The binder covers a patch of an alpha/beta hydrolase family protein from Actinomycetes where helices and loops meet. Aromatic and aliphatic side chains line this surface, with glycine-rich and charged loops around them. Structures and binding effects alike come from computation, and none is measured at the bench.

Target sequence: MATFVLIHGGGSTAWDWHRVSPLFESAGHHVVAVDLPIEDARSGLEEYVSVVTAAVGDRRDVIVVGHSLGGFTAPLVRDALQAEGLVYLAGMIPSPGEAFVDWWTNTGHHLEDVDADPAVTFFDDVPAALADGARSRGRDQKGEWMSSPWPGERHHPATTRAILATGDRFFPAPFMRRHISDRLGIEPIEIPGGHYAPLSQPNAVAAALLHFAGEITAQRDA

Starting design, a 63-residue minibinder: MRRFKRSGGPVTEEDLRELLEEIEERAGPEKRPVVKFMYLMIPSSFDKEEAVDKLLELLEKYS

In silico complex, binder last:
């Protein structure tokens, strides 16, 4: 049994996970998914981590999952909880001392090629009712922390995985393959779907994460 | 002639895209990605006037 700690992306909420959470619970795992205080301009990554760690409490066998912008929070949560694993899901992979504002240039992501319509970029593969549900819950992401150096430490490839969605229009697969290789030195796990695969491809997302949990359990028992 | 405060009717999606392009031009190549990212993150619950206010905030911050 693991505790999956699910970190939402920018401007979003824990609702993004509502289709995957039951799949983990049916498999005998606990899920913690909370709203980060993204609308509070005084809150940064330290406050995001504190909200998450408070919600996790004394739960054990933690695997942290960071979606999209949540990749800046998830590794900090992993370190604070001494989690057994970390997964980037269509996630931005930060580097120690690098600010979010510099991440784009440093990774070579070409946002000029991304469609300006969020419905196309984020939700083109998401059923309309779910896309409407996610979009209606969107929150005003404050960005004061985005110019500050990322405070995290080195990556731990043996206990880290990265999932890309092959139809992701925000982070295209060729970019993500390079990004994951460059920053983590690992091969990605590739699933169908777009940027919000937790909504459009919940079975594929859950299967990849449950497989990783099984790997961690097997390694612990060996 | 300077702003969307003209009496030429309500703000449209095209007006927002034109404002974004102006902000991106002023921000320069190093800040364009952050500007576009923050634009994509504007909540759909914002009406057009709230979206304009957010874009003007980005203009002040990143250009």
């Amino acid at each position: 049994m693991a505790t999956f700690v699910l970190i939402h992306g920018g401007g979003s909420t824990a609702w993004d996970w509502h289709r995957v959470s039951p799949l983990f619970e049916s498999a005998g795992h606990h899920v913690v998914a909370v709203d980060l205080p993204i609308e509070d301009a005084r809150s940064g990554l330290e406050e995001y981590v504190s909200v998450v760690t408070a919600a996790v409490g004394d739960r054990r066998d933690v695997i942290v999952v960071g979606h999209s912008l949540g990749g800046f929070t998830a590794p900090l949560v992993r370190d604070a909880l001494q989690a057994e694993g970390l997964v980037y899901l269509a996630g931005m992979i930060p580097s120690p001392g690098e600010a979010f504002v510099d991440w784009w240039t440093n990774t070579g992501h070409h946002l000029e090629d991304v469609d300006a319509d969020p419905a196309v970029t984020f939700f083109d593969d998401v059923p309309a009712a779910l896309a409407d549900g996610a979009r209606s819950r969107g929150r005003d992401q404050k960005g004061e922390w985005m110019s500050s150096p990322w405070p995290g430490e080195r990556h731990h490839p043996a206990t880290t995985r990265a999932i890309l969605a092959t139809g992701d229009r925000f982070f295209p697969a060729p970019f993500m393959r390079r990004h994951i290789s460059d920053r983590l030195g690992i091969e990605p796990i590739e699933i169908p779907g777009g940027h919000y695969a937790p909504l459009s491809q919940p079975n594929a997302v859950a299967a990849a994460l449950l497989h990783f949990a099984g790997e961690i359990t097997a390694q612990r028992d060996a | 002639m300077r702003r969307f405060k003209r009496s030429g009717g309500p703000v449209t999606e095209e007006d927002l895209r034109e404002l974004l392009e102006e902000i991106e031009e002023r921000a320069g190549p190093e800040k364009r990605p952050v500007v576009k990212f923050m634009y994509l993150m504007i909540p759909s619950s914002f009406d057009k006037e709230e979206a304009v206010d957010k874009l003007l905030e980005l203009l002040e911050k990143y250009s």

Changes are always in the binder, and each variant is built on and compared with the template, the best design so far.

Variant 1 is M41→S. In the binder's second helix, M41 rests against target G10 and F122. The change is predicted to weaken binding. Serine only grazes target R139, and binder Y39 loses its contact with target A116. A small polar side chain probably leaves this nonpolar spot unfilled.

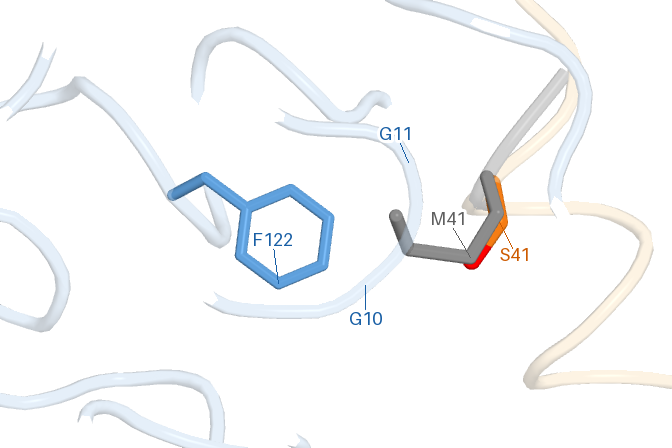
M41→S near target G10, G11 and F122, with the old side chain gray, the new one orange and target residues blue. Throughout, dashed lines are the polar contacts of just the one model drawn; a bond that most other predictions lack is treated as absent in the text.

Variant 2 is E30→K + Y39→H. Loop residue E30 brushes target V101 and T105, while Y39, in the second helix, lies on target A116. The pair is predicted to be tolerated, with no real gain, so the template stays. K30 remains peripheral and H39 finds no steady partner. Binder K36 gives up target A116 and its hydrogen bonds to the L111 and V114 backbone, touching E112 instead. Those lost contacts seem dispensable here, or else are compensated.

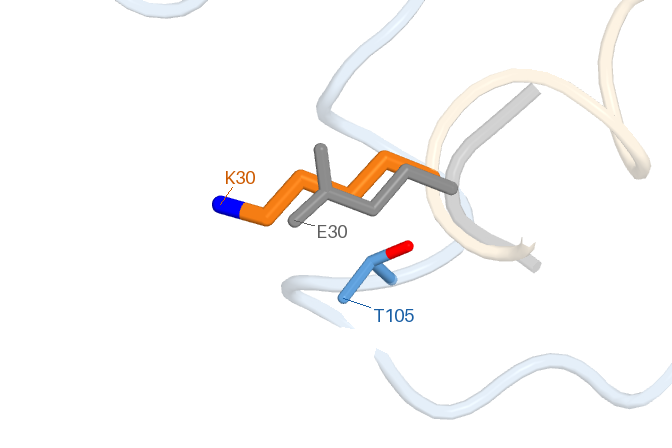
E30→K beside target T105.

Variant 3 is E30→D + P43→E + F46→H + K54→V. E30 skims target V101 and T105, and P43 meets target G138, R139 and D140. Loop residue F46 leans on target D140, which also forms a salt bridge with K54 of the third helix. The set is strongly disfavored by the calculation, and no reliable pose emerges. Adding an acid near D140 while removing its lysine partner may be costly, though no change is isolated.

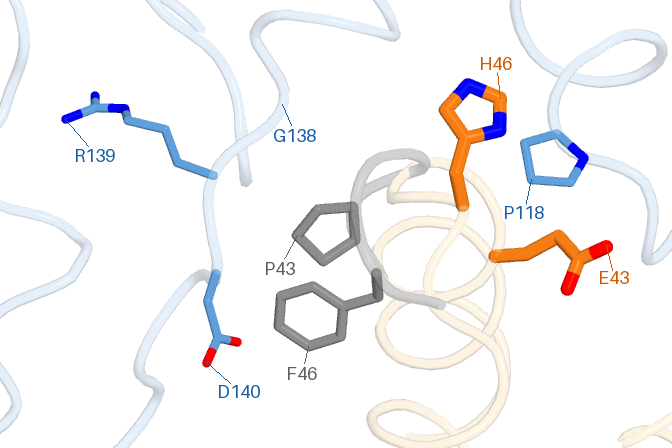
P43→E and F46→H, overlaid on the template's pose, with target P118, G138, R139 and D140.

Variant 4 is M41→L, replacing the methionine that lies on target G10 and F122. It is predicted to strengthen binding and becomes the template. Leucine keeps both contacts and adds target Q141. Branched and less flexible than methionine, it plausibly fits more snugly while supplying the nonpolar bulk that serine lacks.

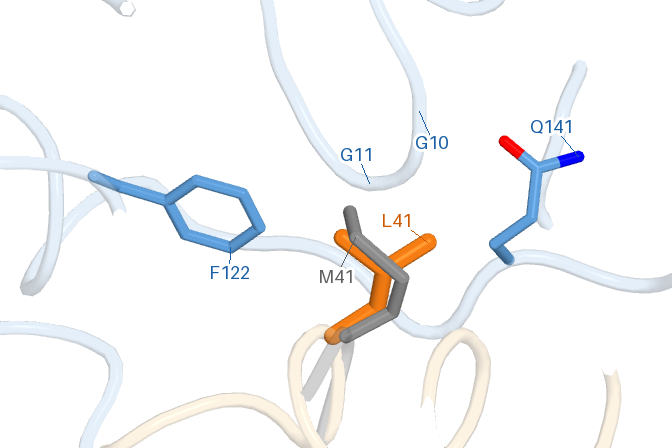
M41→L among target G10, G11, F122 and Q141.

Variant 5 is P10→K + E13→A + K31→S + L41→M. Binder P10, E13 and K31 have no steady contact with the target, whereas L41 touches target G10, F122 and Q141. The variant is far inferior by the score. M41 retains only G10, and binder F37 loses target M92. Undoing the leucine probably explains part of the drop. The other changes still make no contact, so the interface does not reveal their share.

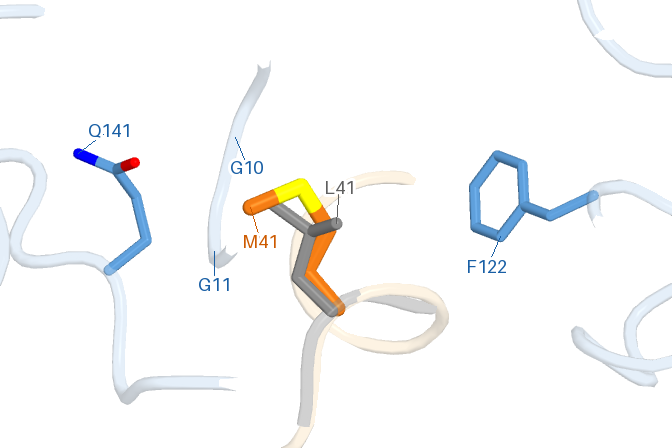
L41→M with target G10, G11, F122 and Q141.

Variant 6 is P33→Y + Y39→M. Early in the second helix, P33 sits against target W104 and L111; Y39 touches target A116. Together the changes are expected to reduce affinity sharply. Y33 keeps the proline's partners and adds a hydrogen bond to target H110, but M39 makes no lasting contact and binder K36 slips off A116. Variant 2 sheds the same A116 contacts harmlessly, so the contacts do not explain this result.

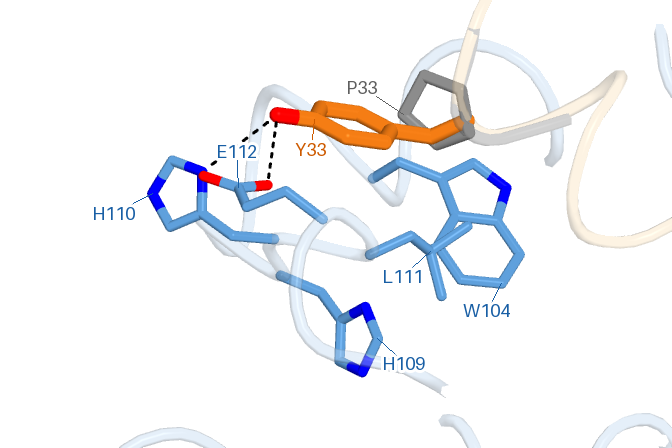
P33→Y near target W104, H110 and L111.

Variant 7 is K36→I + M38→T, both in the second helix. K36 hydrogen-bonds to the backbone of target L111 and V114 and lies along them and A116; M38 touches target Q141 and M146. The pair is predicted to be very damaging. I36 reaches only L111 and T38 has no steady partner, while binder F37 loses target M92 and L41 loses Q141. Both replacements are shorter and beta-branched, which may thin the interface and strain the helix.

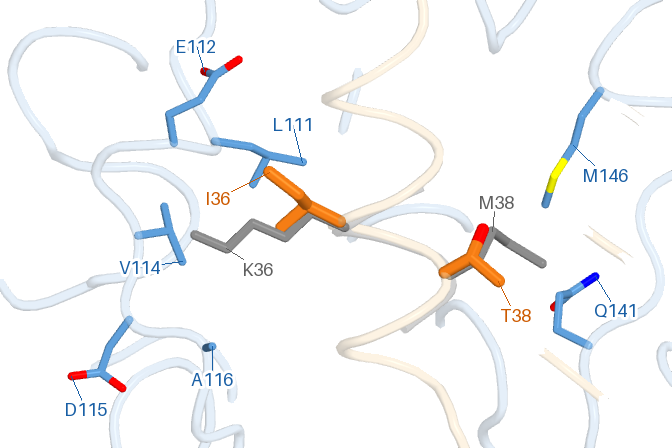
K36→I and M38→T with target L111, V114, A116, Q141 and M146.

Variant 8 is F37→Y + P43→V. F37 nestles among target L69, M92, F100, W104 and F170, and P43 lies on the target's G138–D140 loop. The calculation favors the pair, and both changes enter the template. Y37 keeps all those partners except L69. V43 turns to target P118 and bonds through its backbone to target R135. Binder S44 gains P118 and now uses its own backbone to bond with R135, and V34 gains target F100. Removing proline may let the helix end settle better, but the tyrosine could also contribute.

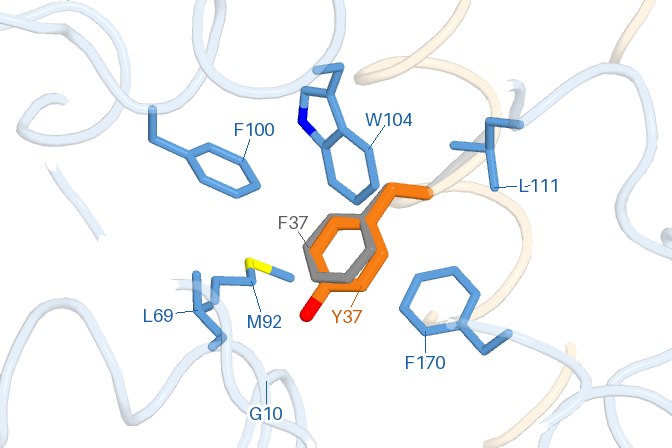
F37→Y among target L69, M92, F100, W104 and F170.

Variant 9 is P33→F + Y37→K + V43→I + K54→H. P33 touches target W104 and L111, Y37 occupies the aromatic cluster, V43 meets target P118 and R135, and K54 pairs with target D140. Binding is predicted to weaken greatly, and the binder cannot be placed with confidence. A charge among target M92, F100, W104 and F170 is a likely liability, although the other changes may add to it.

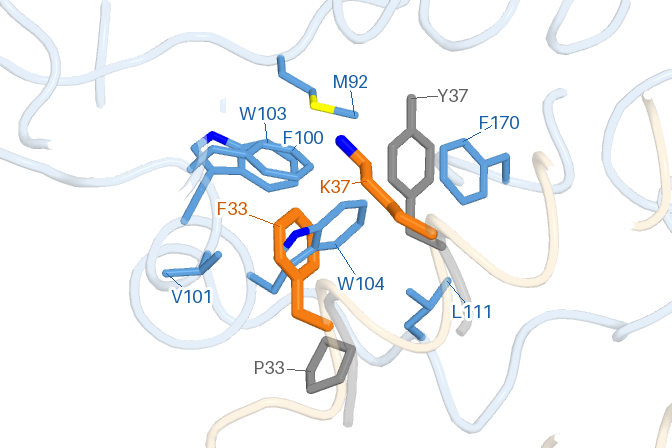
Y37→K and P33→F, superposed on the template's pose, with target M92, F100, W104, L111 and F170.

Variant 10 is E30→I + P33→D + V34→F + S44→M. On the target, E30 grazes T105, P33 touches W104 and L111, V34 touches F100 and V101, and S44 meets P118, F122 and R135. The combination is predicted to be advantageous and is carried forward whole. The I30 backbone hydrogen-bonds to target T105. D33 keeps the proline's contacts and bonds to target H110 and the L111 backbone. F34 extends to target W104 and M146, and M44 to target G11 and F123. Added polar anchoring and broader nonpolar burial are both plausible causes.

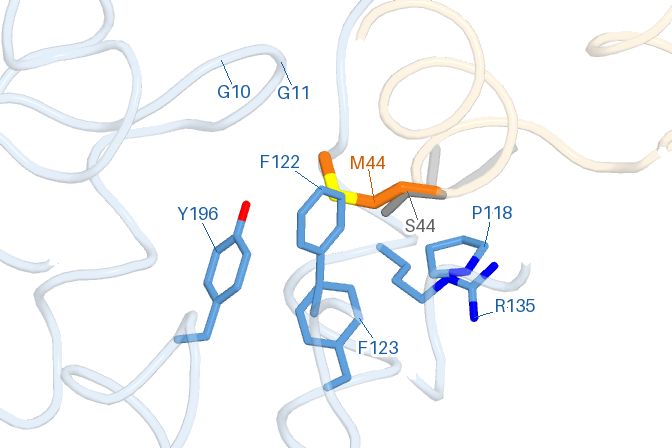
S44→M near target G11, P118, F122, F123 and R135.

Variant 11 is D33→I + Y39→M. D33 bonds to target H110 and the L111 backbone, and Y39 rests on target A116. The calculation strongly disfavors this pair. I33 still touches target W104 and L111 but cannot make the aspartate's bonds; binder I30 also loses its bond to target T105, and M39 has no stable contact. The missing polar network may matter, yet Y39→M is shared with variant 6 and could be harmful itself.

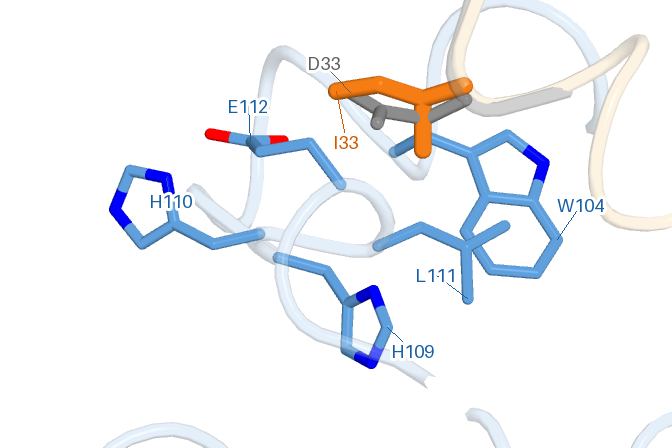
D33→I beside target W104, H110 and L111.

Variant 12 is F34→Y + M44→A. F34 spans target F100, V101, W104 and M146, while M44 reaches target G11, P118, F122 and F123. Affinity is expected to stay about level, and the template is kept. Y34 loses only W104. A44 loses G11 and F123 but preserves the backbone bond to target R135. Unless the changes offset each other, methionine's long reach contributes little to the gain in variant 10.

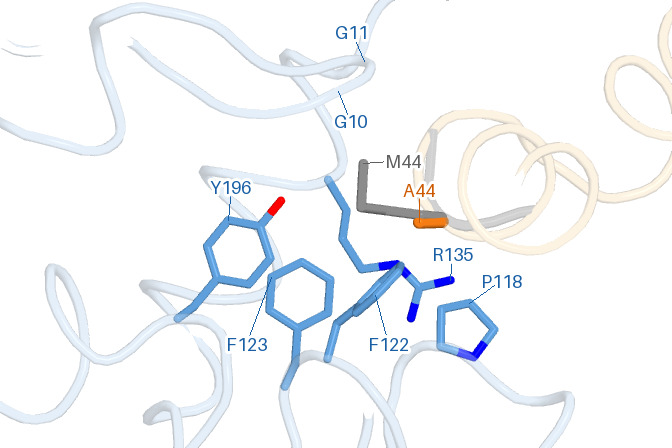
M44→A with target G11, P118, F122, F123 and R135.

Variant 13 is L20→Y + D33→V + M38→G + Y39→F. L20, in the first helix, barely reaches target A116, on which Y39 rests. D33 bonds to target H110 and L111, and M38 touches target Q141 and M146. The set is predicted to be severely damaging and yields no trustworthy pose. Valine cannot replace the aspartate's hydrogen bonds, and glycine may loosen the helix that carries the interface.

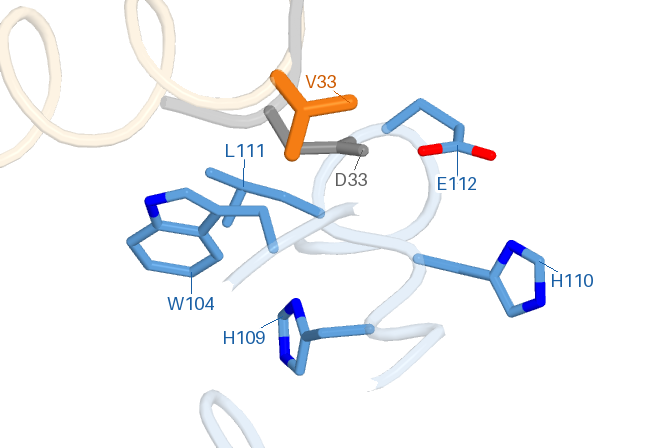
D33→V near target W104, H110 and L111.

Variant 14 is L20→W + D33→V + L41→Y + S45→E. L20 skims target A116, D33 holds target H110 and L111, L41 fits against target G10, F122 and Q141, and S45 touches target G138. By the score it is much inferior, with no dependable placement. Besides the loss of the aspartate, tyrosine may crowd the leucine's site, and glutamate may be repelled by nearby target D140.

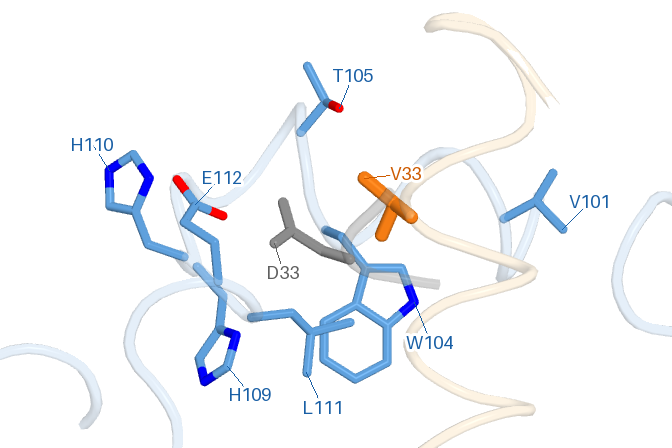
D33→V with target W104, T105, H110 and L111.

Variant 15 is E13→Y + F34→M + V43→A + E57→K. Binder E13 and E57 lie near like charges, target D117 and D140 respectively. F34 covers target F100, V101, W104 and M146, and V43 meets target P118 and R135. A large reduction in affinity is expected, and the pose is uncertain. Any relief of repulsion may be outweighed by poorer packing at 34 and 43, though there are no contacts to confirm this.

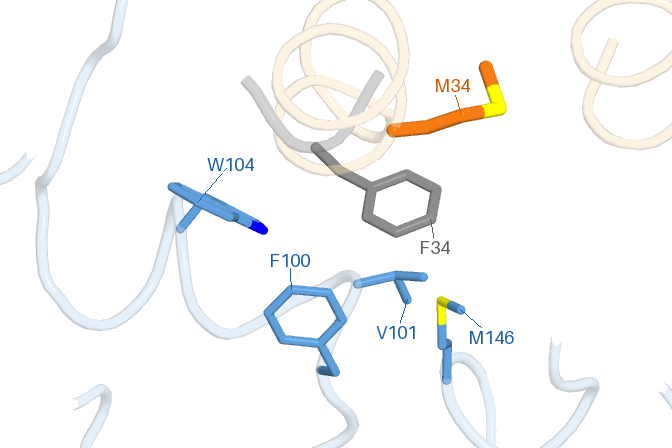
F34→M, laid onto the template's pose, with target F100, V101, W104 and M146.

Variant 16 is F34→P + K54→L. F34 fills the patch around target F100 and W104, and K54 forms the salt bridge to target D140. The pair is heavily disfavored by the calculation, leaving no credible pose. Proline removes the ring and may distort the helix, while leucine cannot pair with an acid; either could be responsible.

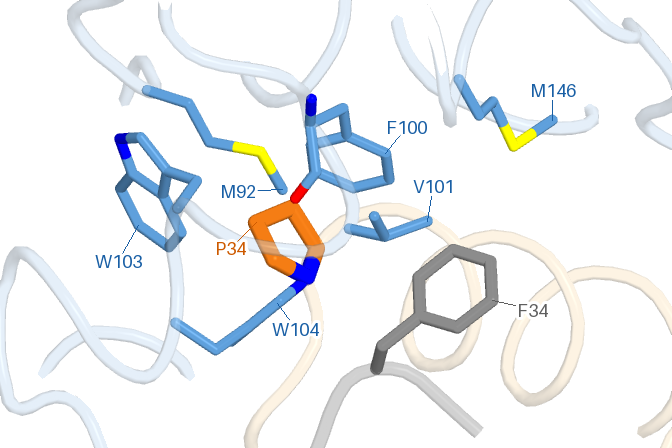
F34→P, overlaid on the template's pose, with target F100, V101, W104 and M146.

The best design is variant 10, which carries E30→I + P33→D + V34→F + F37→Y + M41→L + P43→V + S44→M. It is far superior to the starting design by the score, and its interface is predicted with confidence.

Final sequence: MRRFKRSGGPVTEEDLRELLEEIEERAGPIKRDFVKYMYLLIVMSFDKEEAVDKLLELLEKYS

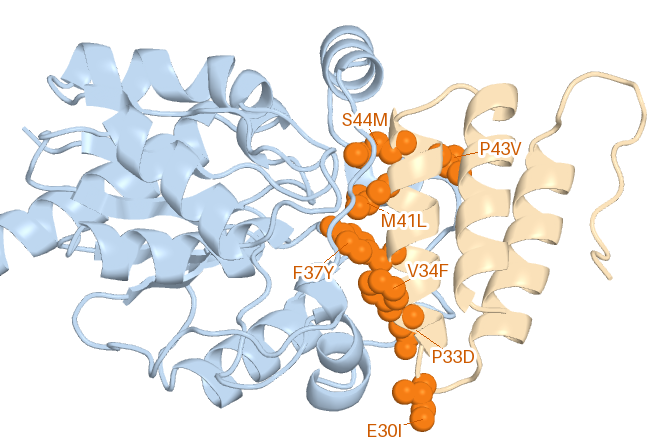
The whole final complex, with the target pale blue, the binder pale orange and side chains that differ from the start as orange spheres.

For this target, the predictions favor an intact second helix with a largely nonpolar face. They favor aromatic rings at binder positions 34 and 37, against target F100 and W104, with L40 on target P118, F122 and F170. The clearest evidence, from single changes, is at 41, where leucine is preferred to methionine and methionine to serine beside target G10 and F122. Valine at 43 and either methionine or alanine at 44 suit target P118 while their backbones bond to R135.

Around the rim, the favored design places D33 at target H110 and L111, K36 along the target's L111–A116 loop, M38 at target Q141 and M146, and K54 opposite target D140, though none is tested alone. The predictions argue against a small polar residue at 41. More tentatively, since these changes come in groups, they argue against a charge at 37, proline at 34, glycine or threonine at 38, methionine at 39, nonpolar replacements for D33, loss of K54, and new acids near target D140.